The target is a Rap1a/Tai family immunity protein from Aeromonas.

Target sequence, possibly a single domain: MLYELCSSEKGDEFYYMNASECRGYITGVADTLDGFSFCIPNQVTKGQNADIVTKYLSDHPEDRHRDGHAITAQALSLAFPCATKK

Starting binder sequence: MTEEEARRLLAQFYLLPKVPLEEARRLAEEFGRPFDKERLLRSFEEEAREFFEEFPEVPEEVREEYFKRLEEAFQ

Here is the predicted structure of the unmutated complex.
């Protein structure tokens, strides 16, 4: 579950593994769908994208069961909508 | 950092690239986008550099192994 990976805190048993997996997953989805589902400004870092998705998951427990790519796309589209398309 | 702590980090640090290549390919096909494997690799390399800057306690040999395995996963 993407939330479990992204919600790990320093001190957790698998913190670095989970943090790395969370950031890698979000980076892969963002790279694939940027310019189509959402439009990320150039100055936004990979870590910032991961923070945005993690906050969305934290704020939306009703969505935590959904596919990770769907949650990622929804969180990033809310943060970085494209000017000319939905 | 002691040797034991470093070995524990290495064992807990899932160093194999967790690259969602097949999922990224499927997403690209679903949305009618070209799949650019080299661009994706560069994105993962940039993410990894950001990660290691944020977590400087990760030993350098672990970082080197991570980048090596990341590139191997894209062959």
């Amino acid at each position: 579950m993407l939330y479990e990976l992204c919600s790990s805190e320093k001190g957790d048993e698998f913190y670095y593994m989970n943090a790395s997996e969370c950031r890698g997953y979000i980076t892969g989805v963002a790279d694939t769908l940027d310019g189509f589902s959402f439009c990320i400004p150039n100055q936004v870092t990979k870590g910032q994208n991961a923070d945005i998705v993690t906050k969305y998951l934290s704020d939306h427990p009703e969505d935590r069961h959904r596919d990770g790519h769907a949650i990622t796309a929804q969180a990033l589209s809310l943060a970085f909508p494209c000017a000319t398309k939905k | 950092m002691t040797e034991e702590e470093a070995r524990r980090l290495l064992a807990q640090f899932y160093l194999l690239p967790k690259v969602p290549l097949e999922e990224a390919r499927r997403l690209a096909e679903e949305f009618g986008r070209p799949f650019d494997k080299e661009r994706l690799l560069r994105s993962f390399e940039e993410e990894a550099r950001e990660f290691f800057e944020e977590f400087p306690e990760v030993p350098e040999e672990v970082r080197e192994e991570y980048f090596k395995r990341l590139e191997e996963a894209f062959q």

Every structure and effect on binding described here is a prediction model's informed guess, and none has been measured.

## Step 1: E5Q

The predicted effect of E5Q is positive. Glu5, in the binder's first helix, has no stable contact with the target. Gln5 hydrogen-bonds to the backbone of target Asp12 and rests against target Glu13 and Tyr16. A neutral amide probably suits this acidic loop better than a carboxylate, since it can donate a hydrogen bond and is not repelled. Nearby, binder Arg8 and Gln12 gain contact with target Met17 and Glu21, respectively. This variant becomes the parent sequence.

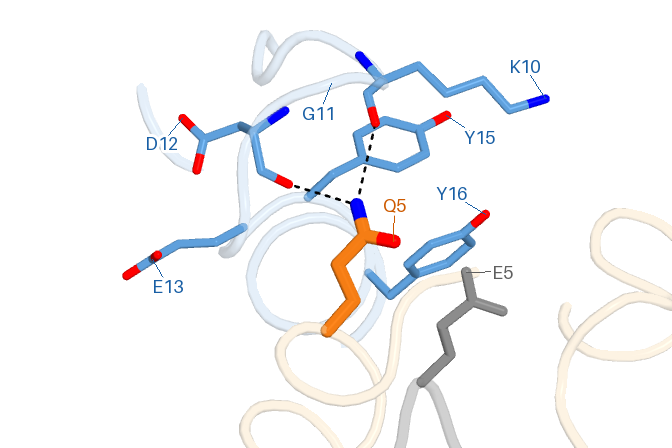
E5Q near target Asp12, Glu13 and Tyr16, with the old binder laid onto the new pose; the old side chain is gray, the new one orange and target residues blue. Only one of the repeated predictions is pictured each time, with dashes for its possible hydrogen bonds; the text counts only contacts that most of the models share.

## Step 2: R8M/F51H

R8M/F51H makes binding far less likely, by the model. Binder Arg8 forms a salt bridge with target Glu13 and lies against Phe14 and Met17, whereas uncharged Met8 holds no lasting contact. In the binder's third helix, His51 touches the same target residues as Phe51: Ala19, Ser20 and Arg23. Binder Gln5 also loses its hydrogen bond. The missing arginine is a plausible cause, but the more polar ring at 51 may contribute. Neither mutation is kept.

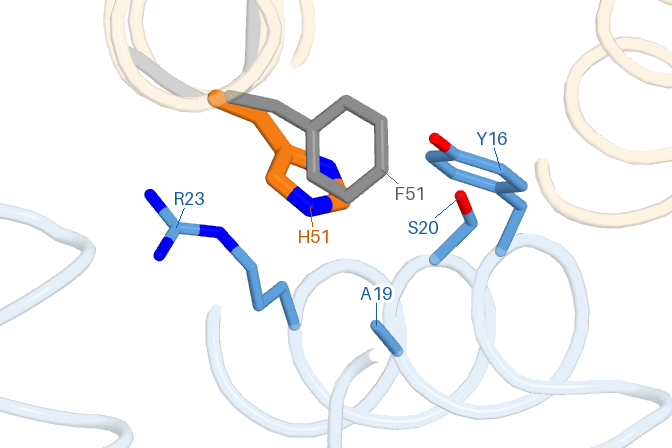
F51H beside target Ala19, Ser20 and Arg23.

## Step 3: F31Y/F51N

F31Y/F51N is predicted to weaken binding greatly. At the end of the binder's second helix, Tyr31 keeps the phenylalanine's contacts with target Leu33 and Phe36 but loses His69. Binder Asn51 hydrogen-bonds to target Arg23, giving up the ring's packing against that residue, Ala19 and Ser20. A small polar group may be poor compensation for a broad nonpolar face, though either mutation could be responsible. The parent sequence stays.

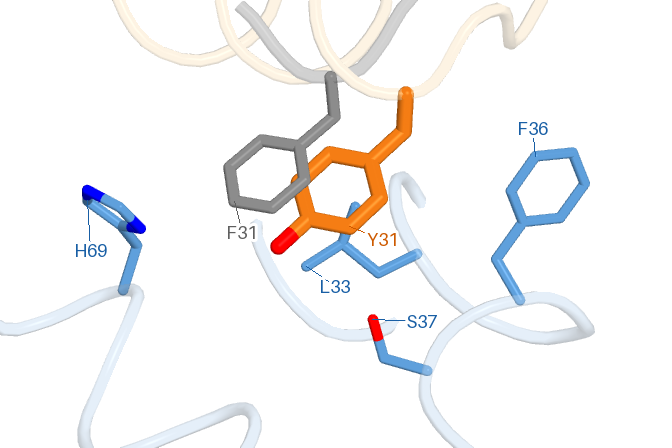
F31Y with target Leu33, Phe36 and His69.

## Step 4: R39M

For R39M, the predicted effect is strongly negative. Arg39, in the binder's third helix, grips target Asp31 through a salt bridge, a hydrogen bond to its backbone and side-chain packing. With Met39, the model cannot place the binder reliably. Methionine offers length but neither charge nor a hydrogen-bond donor, so this single mutation suggests that the polar grip is an anchor. Arg39 is retained.

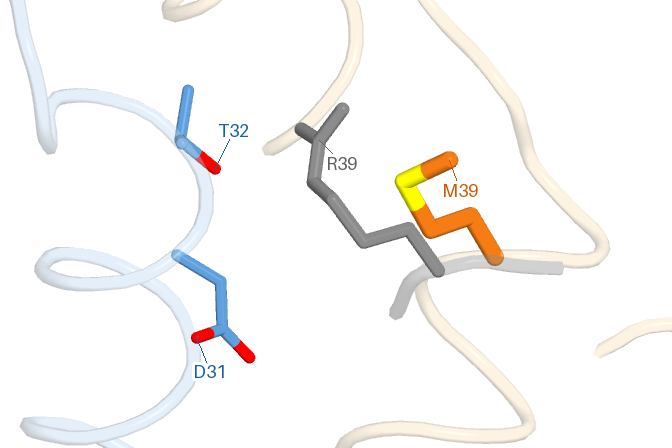
R39M next to target Asp31 and Thr32.

## Step 5: Q12R

Q12R leaves predicted binding essentially unchanged. Gln12, in the binder's first helix, touches target Met17 and Glu21; Arg12 does too, and adds a salt bridge to Glu21. An extra ion pair need not help, perhaps because both charges must give up favorable interactions with water. The parent sequence keeps Gln12.

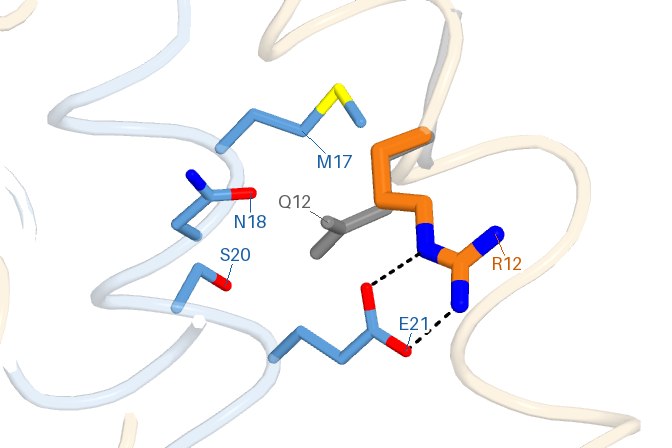
Q12R near target Met17 and Glu21.

## Step 6: Q12L

With Q12L, the model finds binding much less likely. Binder Leu12 still meets target Met17 and Glu21, but binder Gln5 loses its hold on target Asp12 and Glu13. Since glutamine and arginine both serve here, the position seems to prefer a long side chain with a polar tip. Branched, nonpolar leucine may sit poorly beside the glutamate and shift the helix. It is discarded.

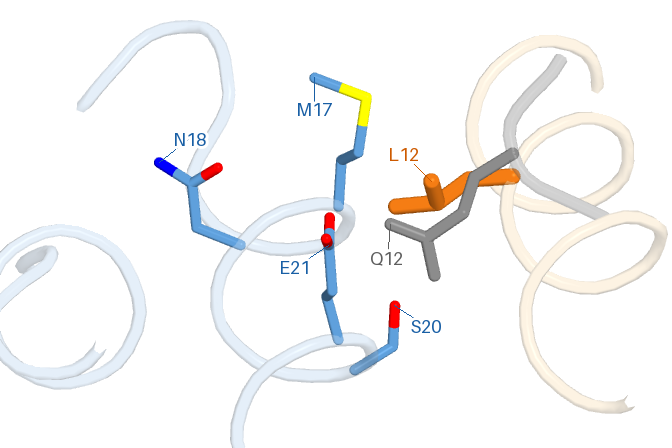
Q12L near target Met17 and Glu21.

## Step 7: F31L/E57I

The model predicts much weaker binding for F31L/E57I. In the parent sequence, binder Phe31 contacts target Leu33, Phe36 and His69, while Glu57, in a binder loop, leans on target Tyr16 and hydrogen-bonds to it. The variant has no dependable placement, so its contacts cannot be read. Leucine removes an aromatic ring and isoleucine cannot form that hydrogen bond; either loss might matter. Both are dropped.

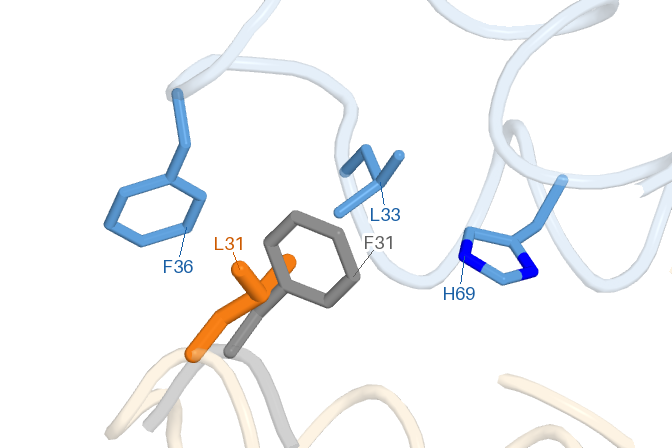
F31L with target Leu33, Phe36 and His69.

## Step 8: F31R/E50Y

F31R/E50Y has a large negative predicted effect. Again, the binder's position on the target becomes uncertain. Binder Arg31 would bring a charge to the nonpolar patch at target Leu33 and Phe36. Tyr50 replaces Glu50 of the binder's third helix, which lies along target Thr45 and Lys46 and hydrogen-bonds to the backbone of Lys46 and Gly47. This pair cannot separate the two effects, and the parent sequence stands.

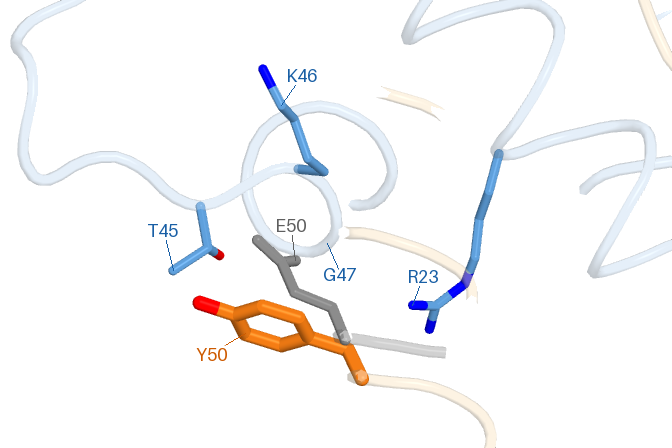
E50Y near target Thr45, Lys46 and Gly47, with the variant laid onto the earlier design's pose.

## Step 9: E50L

E50L is expected to weaken binding sharply. Changing binder Glu50 alone is enough to leave the model without a trustworthy arrangement. Target Lys46 and Gly47 begin a helix, where backbone NH groups are typically exposed and a carboxylate makes a good partner. Neither leucine nor tyrosine can reproduce that capping, which would explain both results. Glu50 stays.

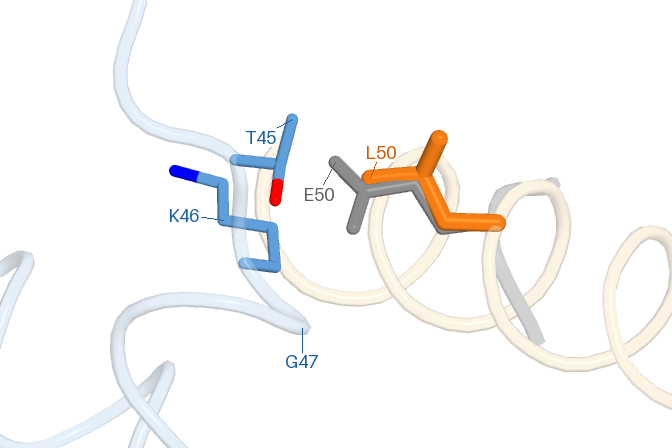
E50L near target Thr45, Lys46 and Gly47, with the variant laid onto the earlier design's pose.

## Step 10: E4R/R33Q

By the model, E4R/R33Q is far less likely to bind. Glu4, in the binder's first helix, sits against the like-charged target Glu13, so arginine looks chemically suitable there. Arg33, in a binder loop, hydrogen-bonds to the backbone of target Asp34 and rests on Phe36, and the shorter glutamine may not manage both. The variant yields no reliable complex in which to check either idea, and it is set aside.

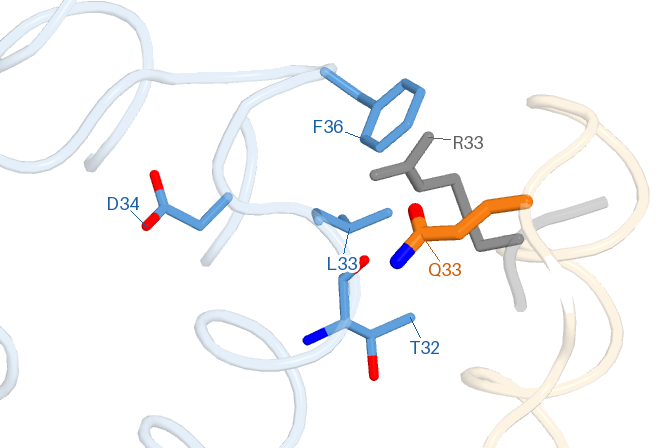
R33Q beside target Asp34 and Phe36.

## Step 11: E4R/F31H

E4R/F31H is predicted to strengthen binding. Binder Arg4 turns the repulsion with target Glu13 into a salt bridge. Binder His31 keeps a ring against target Leu33 and Phe36, though it loses His69, and binder Tyr66 gains a hydrogen bond to target Ser20. The charge reversal is an appealing explanation, but its contribution is not isolated. Because Arg4 is accepted here, R33Q becomes the likelier problem in step 10. Both mutations enter the parent sequence.

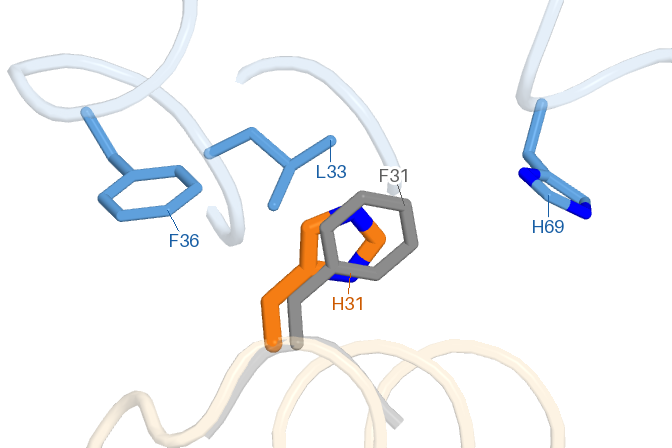
F31H with target Leu33, Phe36 and His69.

## Step 12: F51M/F55L

The predicted effect of F51M/F55L is heavily negative. Binder Met51 still reaches target Ser20 and Arg23 but no longer Ala19. In the loop after the binder's third helix, Phe55 touches target Tyr15 and Tyr16, while Leu55 touches only Tyr16. Both replacements are hydrophobic, so ring shape may matter more than greasiness alone. Neither is carried forward.

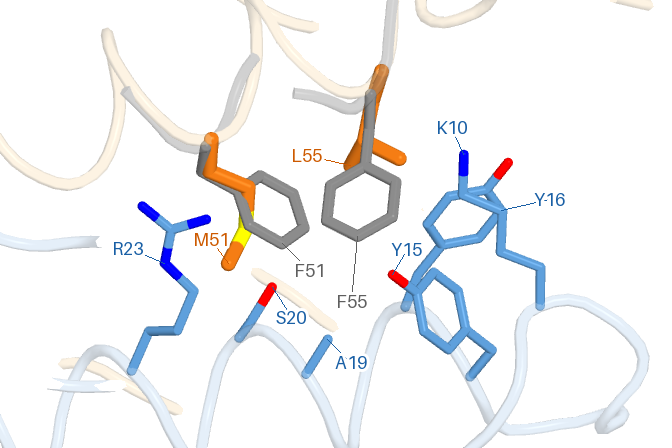
F51M/F55L among target Tyr15, Tyr16, Ala19, Ser20 and Arg23.

## Step 13: Q5F/E47L

Q5F/E47L greatly lowers the modelled likelihood of binding. Binder Phe5 keeps contact with target Tyr16 but loses Glu13 and the hydrogen bond to Asp12, and binder Arg4 and Arg8 shed contacts too. In the binder's third helix, Leu47 still touches target Arg23 and Lys46, but lacks the glutamate's salt bridge to Arg23 and its contact with Thr27. Undoing the gains of step 1 is a plausible cause, although leucine may share the blame. The parent sequence is unchanged.

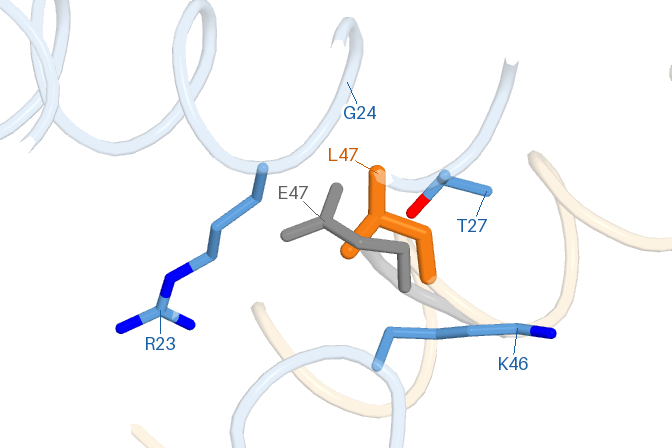
E47L with target Arg23, Thr27 and Lys46.

## Step 14: F55L

On its own, F55L is predicted to weaken binding substantially. Binder Leu55 again loses target Tyr15, and binder Arg4 and Gln5 loosen from the acidic loop. A new hydrogen bond from the backbone of binder Glu54 to target Lys10 does not compensate. This mutation could account for step 12 by itself, leaving the effect of Met51 unknown. Phe55 remains.

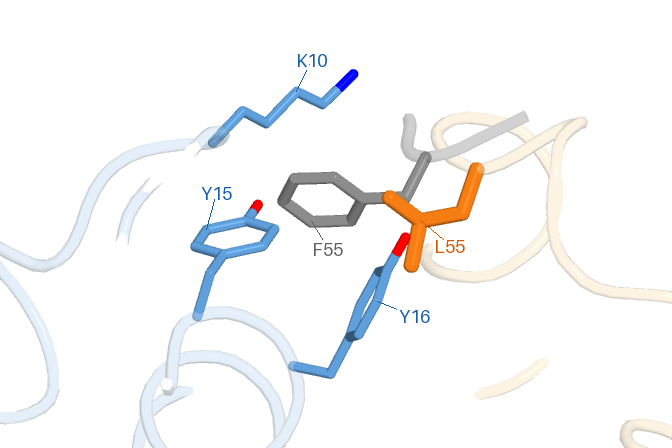
F55L near target Lys10, Tyr15 and Tyr16.

## Step 15: F44L/E47M

The F44L/E47M variant is more likely to bind, by the model. In the binder's third helix, Leu44 keeps the phenylalanine's contacts with target Gly24 and Thr27 but loses Gly28. Binder Met47 lies against target Arg23 and Lys46, giving up the salt bridge and Thr27, just as Leu47 did. Elsewhere, binder Phe51 gains target Tyr16, while binder His31 and Arg33 each lose some contact. These changes do not readily explain the improvement; perhaps smaller or more flexible side chains let the helix settle better. The pair joins the parent sequence.

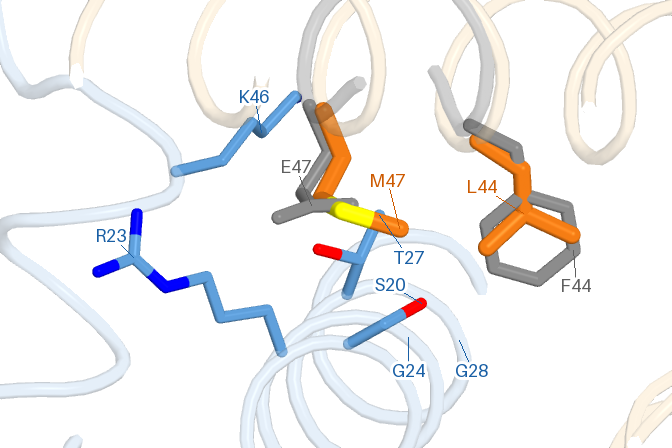
F44L/E47M near target Arg23, Gly24, Thr27, Gly28 and Lys46.

## Step 16: E23L/F55E

For E23L/F55E, the predicted effect is negative. Glu23, in the binder's second helix, only grazes target Tyr25, whereas Leu23 settles against Tyr25 and Val29. Binder Glu55 keeps contact with target Tyr15 and Tyr16, adding a hydrogen bond to Tyr15 and a salt bridge to Lys10. However, binder Arg4 loses its salt bridge with target Glu13. Local gains may come at the expense of the first helix's fit, though neither mutation is isolated. The parent sequence is kept.

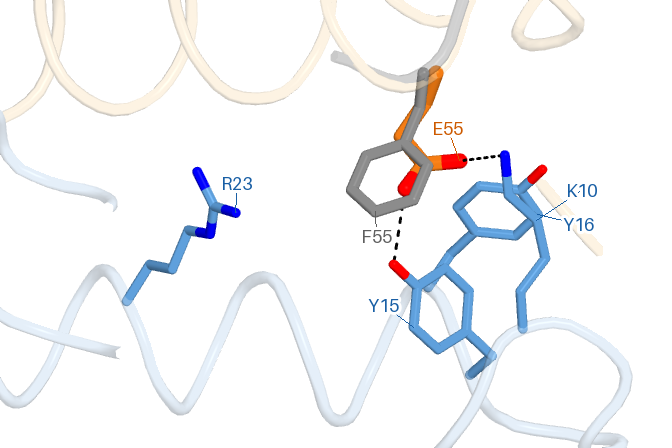
F55E near target Lys10, Tyr15 and Tyr16.

## What the target favors

The best design comes from step 15 and carries E4R/E5Q/F31H/F44L/E47M. It is predicted to bind far better than the starting design, with a confidently modelled interface.

Final binder sequence: MTERQARRLLAQFYLLPKVPLEEARRLAEEHGRPFDKERLLRSLEEMAREFFEEFPEVPEEVREEYFKRLEEAFQ

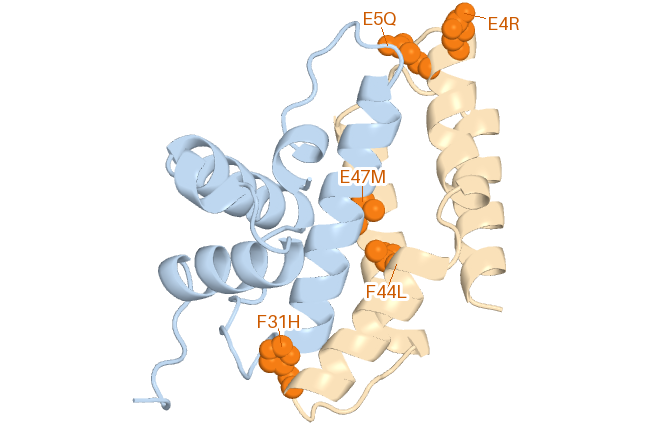
The whole final complex, with the target pale blue, the binder pale orange and side chains that differ from the start as orange spheres.

The clearest evidence comes from single mutations. The predictions favor binder Arg39 against target Asp31, binder Glu50 at the backbone of target Lys46 and Gly47, and binder Phe55 against target Tyr15 and Tyr16. They also favor Gln5 as a neutral donor to the target's acidic loop, and a long, polar glutamine or arginine at binder position 12.

Evidence from paired mutations is less certain. It supports binder arginines at 4 and 8 facing target Glu13, Arg33 beside target Phe36, and Phe51 over target Ala19, Ser20 and Arg23. Binder position 31 accommodates histidine or phenylalanine by target Leu33, and the binder's Leu44 and Met47 are favored together.

The predictions argue against swapping the polar side chains at binder positions 12, 39 and 50 for nonpolar ones, or trading the ring at 55 for leucine. They also suggest caution with any mutation that loosens the binder's first helix from target Asp12 and Glu13, even one that adds contacts elsewhere.